Side-chain edits in a nanobody against a Tse2 toxin domain

The surface covered by the nanobody belonged to a Tse2 ADP-ribosyltransferase toxin domain-containing protein from Microbulbifer. It was built from short strands and neighboring helices, and it offered aromatic and aliphatic side chains, exposed backbone and a few positive charges. All structures here were modeled, so every effect on binding should be read as a prediction.

Target sequence: MSGNELYITYEELLKLEGFSSSSTGMIQAQGIDTMYLDDIQVIIANAKGVQALDREAINKLPLTGWVCRFPASMHPPHGLKLVRTDDHHFTIAPTRNMSLRKFETLVKELTVSAITIFKKQGRAV

Starting nanobody: QVQLQESGGGLVQPGGSLRLSCAASGSISDVARSGWYRQTPGNQRELVATISIFDIKKYADSLKGRFTISRENAENTVYLQMNSLKPEDTAIYYCKYEVALQEDDNENYWGQGTQVTVSS

This is the structural model for those sequences.
């Protein structure tokens, strides 16, 4: 399980990028819960976050698009955890409530460890 | 076959600036990541900066914000703006393109390098 390569789609990264632009409390945060403390948007540590897939799940995904592949030895940085959501799906989630900007920074730090970035071919109908 | 051509190198005084350019000849599509590396004689190539298709940028820690990577997709060109240059930045600078293949492998292309010399 923890020895599997993981895959994060560009669409998942776009959600994070747009969300962190600070004007975007209006971005639909599918799978991410936030609240405000004063003027600071805070992500809730409830095992939700950025979705990651194993090889079987990414191979079956019907979308065409860019994908980051991570080595099986990948460690999330301190402040993030890898949560298994089912046999082939995972979530990269905060270990505690934190500012959304900090969460974005940690995920960006993780994404620079991608061993490849490739374009997945979706299925034709 | 793709060829990469670096330009913008040369001799500059300490504290000066240079802008390196790397243009791809031929048809290149689906550049997943591109970047700059540098090398001095007797040493391994070291990372300077990369930029991914997602605009995620990475810099070597030693640069401390002195260099900025950018790209121009319409011209298949990646740039390195180098400010506050120091003698230790003297090296041959190489650009690299990681081009996505089908499936989940990339093909790497390297330029022939451009010399940057920082000396009074």

Residues were numbered sequentially along each chain, without an antibody numbering scheme. In the starting model, the binder's CDR1 placed D30 and A32 against target W66, and D30 formed a salt bridge with target K119. In CDR2, F54 lay among target Y10, L13, W66, C68 and I117, while CDR3 reached toward target F118. Each variant was made from the best design so far, called the reference, and compared with it. All edited positions were the binder's.

Our calculations indicated that D to E at position 30, A to I at position 32 and F to I at position 54 together disfavored complex formation. The variant could not be placed reliably on the target, so its contacts were unknown. All three original residues had touched target W66. Crowding at 32 or loss of the ring at 54 could have disturbed that patch, but the effects could not be separated. The starting design remained the reference.

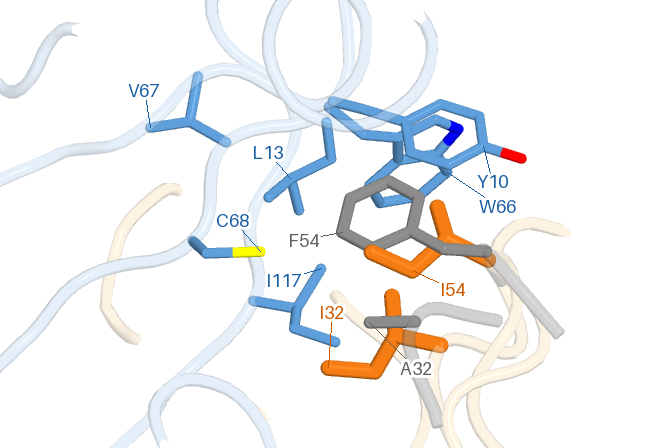
F to I at position 54 and A to I at position 32 near target Y10, W66 and I117, with old side chains gray, new ones orange and target residues blue. The close-ups each come from a single predicted structure, whose polar contacts are dashed; the description keeps to bonds found in a majority of the models.

Predicted binding after A to S at position 100, in CDR3, improved. Alanine had rested against target W66. Serine kept that contact, reached target F118 and formed a hydrogen bond to the backbone of target K119. A hydroxyl adds little bulk and can pair with exposed backbone, which probably explained the gain. This variant became the reference.

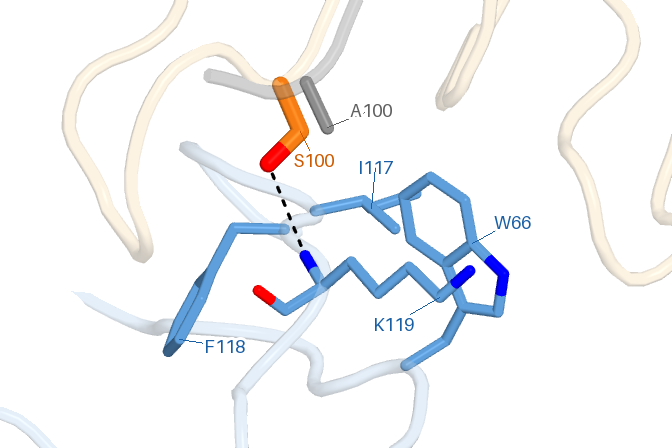
A to S at position 100 near target W66, F118 and K119.

Were the binder to take on S to N at position 52, I to V at position 53 and Q to G at position 102, the models suggested, binding would improve. Serine 52 had only grazed target I117, whereas the longer asparagine packed against it and hydrogen-bonded to target T111. Binder F54 also gained contact with T111. Valine 53 stayed on target W66, and glycine 102 brushed target K119, where glutamine had held no lasting contact. The new hydrogen bond was an attractive explanation, although no edit was tested alone. All three were carried forward.

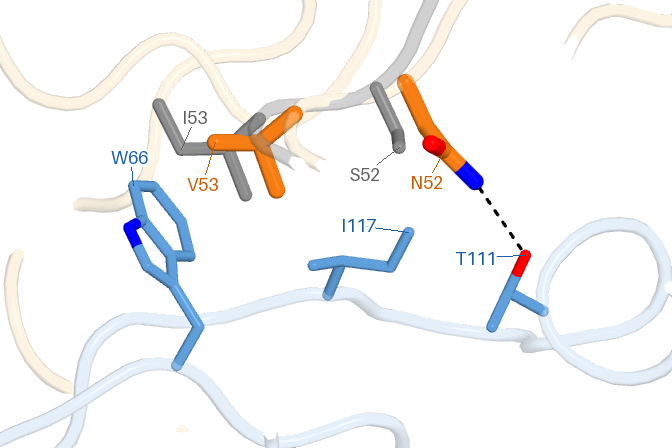
S to N at position 52 and I to V at position 53 near target W66, T111 and I117.

In the presence of N to E at position 52, F to W at position 54 and D to L at position 105, modeled binding appeared diminished. Glutamate preserved the hydrogen bond to target T111 and the packing on I117, and position 105 stayed clear of the target. Tryptophan picked up target L13 but lost W66 and T111. The larger ring may have fitted less well, though the added charge at 52 could also have contributed. The reference was unchanged.

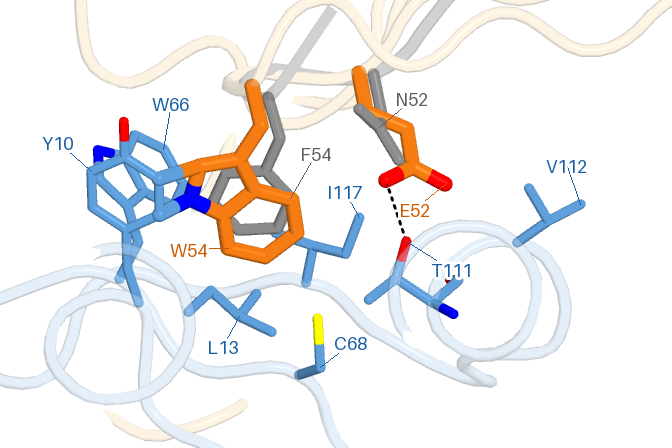
F to W at position 54 and N to E at position 52 near target L13, W66 and T111.

The calculations indicated that F to S at position 54, made alone, disfavored complex formation. Phenylalanine had touched target Y10, W66, C68, T111 and I117, and serine retained only Y10. Binder V53 now met Y10 too, and binder N52 switched its hydrogen bond from T111 to Y10. A small polar side chain apparently could neither fill this largely hydrophobic site nor keep its neighbors in place. F54 was retained.

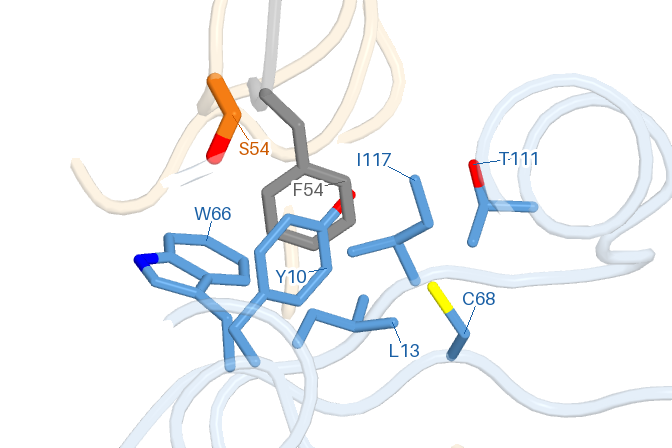
F to S at position 54 near target Y10, W66, C68, T111 and I117.

Computed binding after D to G at position 55 remained comparable. Neither residue at this CDR2 position made lasting contact with the target, so removing the carboxylate cost no evident interaction. The edit was not adopted.

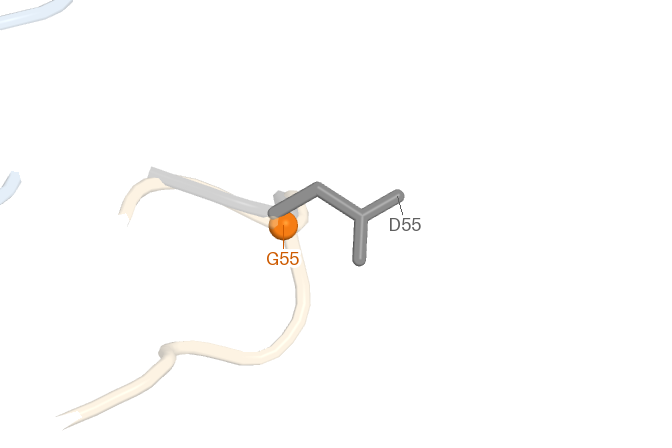
D to G at position 55, with no target residue close enough to be drawn.

Were the binder to take on D to N at position 30, the expected result would be essentially no change in binding. Asparagine, similar in shape but neutral, still lay against target W66 while giving up the salt bridge to target K119. That bridge seemed to contribute little, as often happens when water competes for surface charges. The reference kept D30.

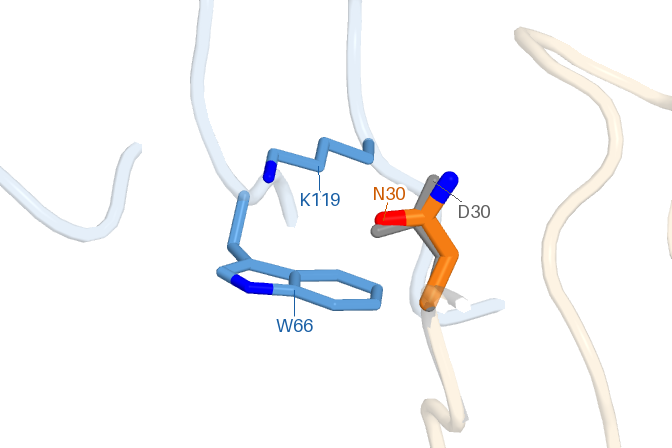
D to N at position 30 near target W66 and K119.

With D to G at position 55, I to G at position 56 and V to T at position 99, predicted binding appeared enhanced. Isoleucine 56 had packed against target K108. The glycines only skimmed the target helix, 55 at K108 and 56 at K108, T111 and V112, while position 99 stayed out of contact.

The binder also shifted on the target. Its F54 gained target T9 and V67, and its E103 gained target F118. In exchange, its R33 lost hydrogen bonds to the backbone of target A114 and I115, and its S100 left F118. Less bulk and more backbone freedom may have let CDR2 settle closer. Since the edit at 55 had been neutral alone, the gain presumably required at least one of the others. This variant became the reference.

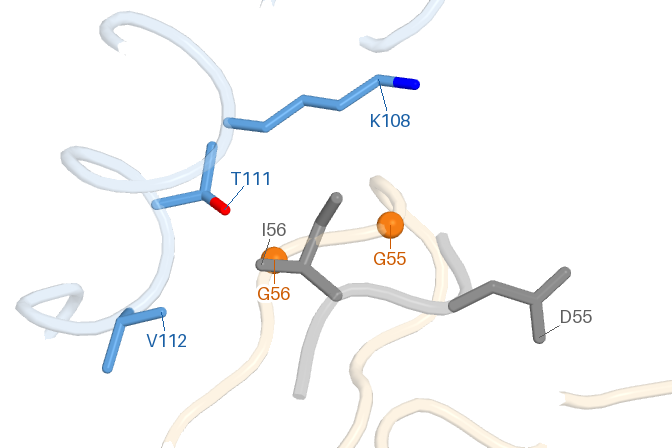
I to G at position 56 and D to G at position 55 near target K108, T111 and V112.

Our calculations indicated that F to V at position 54, G to V at position 56 and E to Q at position 103 strongly disfavored complex formation. No dependable pose emerged. The edits removed the ring from its hydrophobic site, added bulk beside the target helix and neutralized a glutamate that had formed salt bridges with target R55 and R69. Any of these might have mattered, and none was kept.

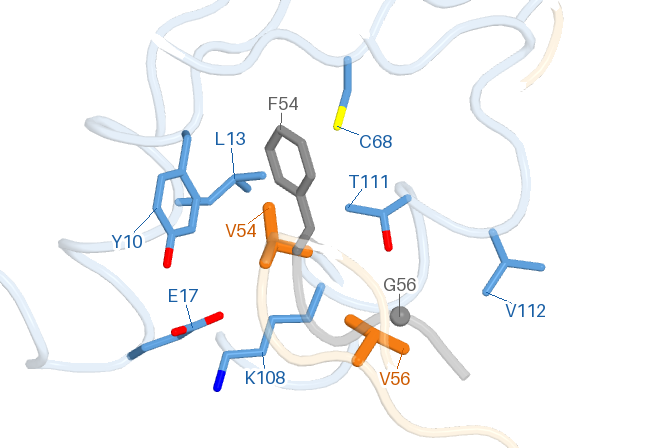
F to V at position 54 and G to V at position 56 near target Y10, L13, K108 and T111.

Predicted binding after N to L at position 52, G to V at position 56 and G to R at position 102 deteriorated sharply. Leucine touched target T111, V112 and I117 but could not replace asparagine's hydrogen bonds to the side chain and backbone of T111. Valine met target F19 and K108, and arginine, like glycine, merely brushed target F118. The pose moved, and binder F54 lost target T9, V67 and T111. Contacts gained elsewhere, including a salt bridge from binder D104 to target R55, apparently did not compensate. The reference stood.

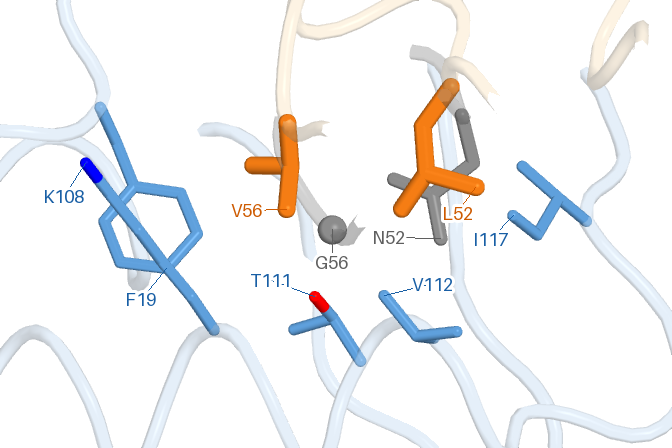
N to L at position 52 and G to V at position 56 near target F19, K108, T111 and I117.

Were the binder to take on N to T at position 52, F to I at position 54 and S to D at position 100, the predicted result would be a large loss of binding. Threonine still hydrogen-bonded to target T111, but no longer to its backbone. Isoleucine retained only target Y10, L13 and T111, losing the strand residues that the ring had reached. Aspartate added packing on target F118 and a hydrogen bond to the backbone of K119, so the CDR2 losses seemed the likelier cause. The variant was discarded.

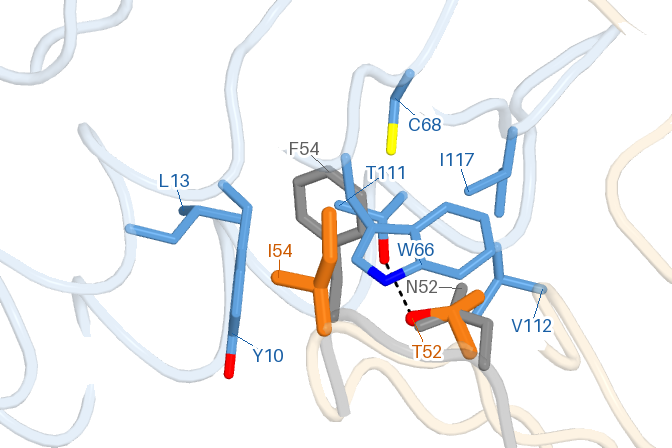
F to I at position 54 and N to T at position 52 near target Y10, L13, W66 and T111.

In the presence of L to M at position 101 and E to K at position 103, computed binding appeared enhanced. Leucine had made no lasting contact. Methionine lay along target A114, I115, T116 and I117, and its backbone hydrogen-bonded to that of I117, as happens between paired strands. Lysine packed on target T116 and F118, giving up glutamate's salt bridges to target R55 and R69 and its hydrogen bonds to target Y7 and T116. Closer packing along the strand may have outweighed those losses, though neither edit was isolated. Both entered the reference.

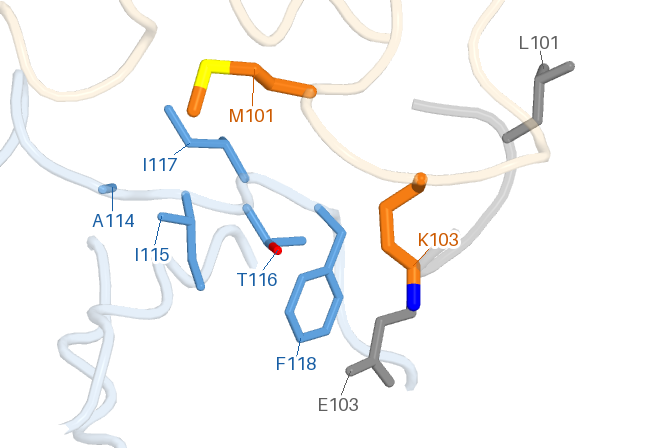
L to M at position 101 and E to K at position 103 near target A114 to F118, with the old binder laid onto the new pose.

The calculations indicated that N to S at position 52 with G to V at position 56 strongly disfavored complex formation. Serine lost the hydrogen bonds to target T111 and scarcely reached I117, while valine pressed against target K108. The binder shifted, and its F54 again lost target T9, V67 and T111, although its R33 and S100 regained earlier contacts. This recurring shift suggested that a side chain at 56, the loss of N52, or both displaced CDR2. Neither edit was kept.

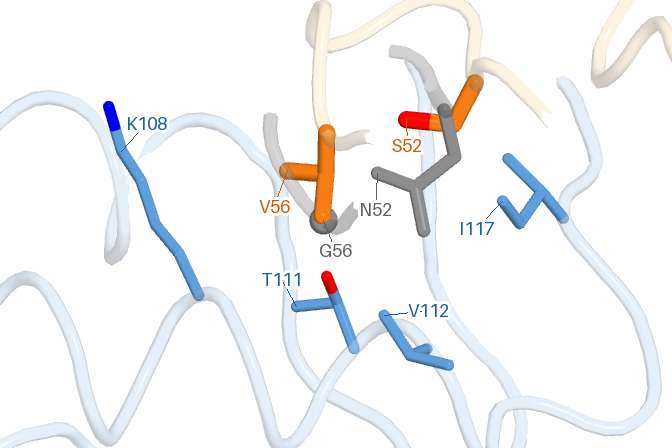
G to V at position 56 and N to S at position 52 near target K108, T111 and I117.

Modeled binding after N to G at position 52, F to A at position 54 and G to N at position 56 deteriorated severely. No trustworthy arrangement of the complex was found. Losing both the amide that bonded to target T111 and the ring beside it plausibly left CDR2 with little grip, and the effect of asparagine at 56 could not be separated. The reference was retained.

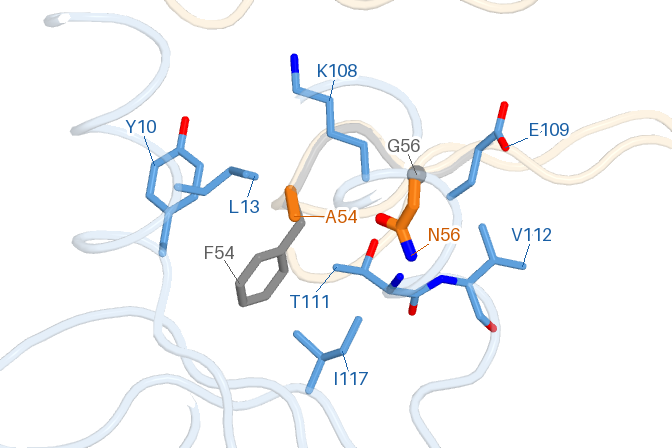
F to A at position 54 and G to N at position 56 near target Y10, L13, K108 and T111, with the variant laid onto the earlier design's pose.

Were the binder to take on N to R at position 52 and S to T at position 100, the expected result would be a large loss of binding. The position of this variant on the target was also uncertain. Serine 100 by then only grazed target I117, whereas asparagine 52 was closely engaged with target T111 and I117. A long, charged arginine was therefore the likelier problem, although threonine could not be excluded. The edits were not adopted.

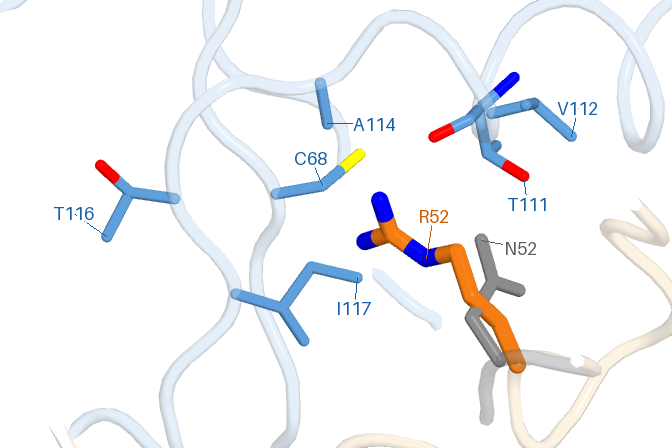
N to R at position 52 near target T111, V112 and I117, with the variant laid onto the earlier design's pose.

The best design overall was the variant that introduced M101 and K103, and it also carried N52, V53, G55, G56, T99, S100 and G102. It was predicted to bind far better than the starting nanobody, with a confidently modeled interface.

Final nanobody: QVQLQESGGGLVQPGGSLRLSCAASGSISDVARSGWYRQTPGNQRELVATINVFGGKKYADSLKGRFTISRENAENTVYLQMNSLKPEDTAIYYCKYETSMGKDDNENYWGQGTQVTVSS

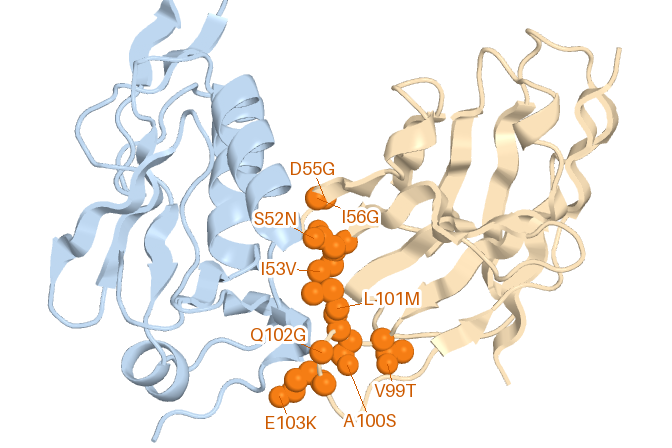
The whole final complex, with the target pale blue, the binder pale orange and side chains that differ from the start as orange spheres.

The predictions favored a binder anchored through CDR2. Position 54 did best with phenylalanine, seated among target Y10, L13, W66 and C68. Position 52 did best with asparagine, whose compact amide bonded to target T111, and position 56 with glycine, which left room beside the helix. In CDR3, the favored design laid M101 along the target strand at I117 and K103 against T116 and F118. Serine was preferred to alanine at 100, although its original hydrogen bond did not persist. Small nonpolar A32 and V53 covered target W66, while the charges at 30 and 55 appeared dispensable.

The predictions argued against replacing F54 with smaller residues or tryptophan, exchanging N52, or restoring bulk at 56. Of these, only serine at 54 was tested alone, so the other cautions rested on recurring results from combined edits. Overall, the models favored close hydrophobic packing and hydrogen bonds to the target's backbone over surface salt bridges.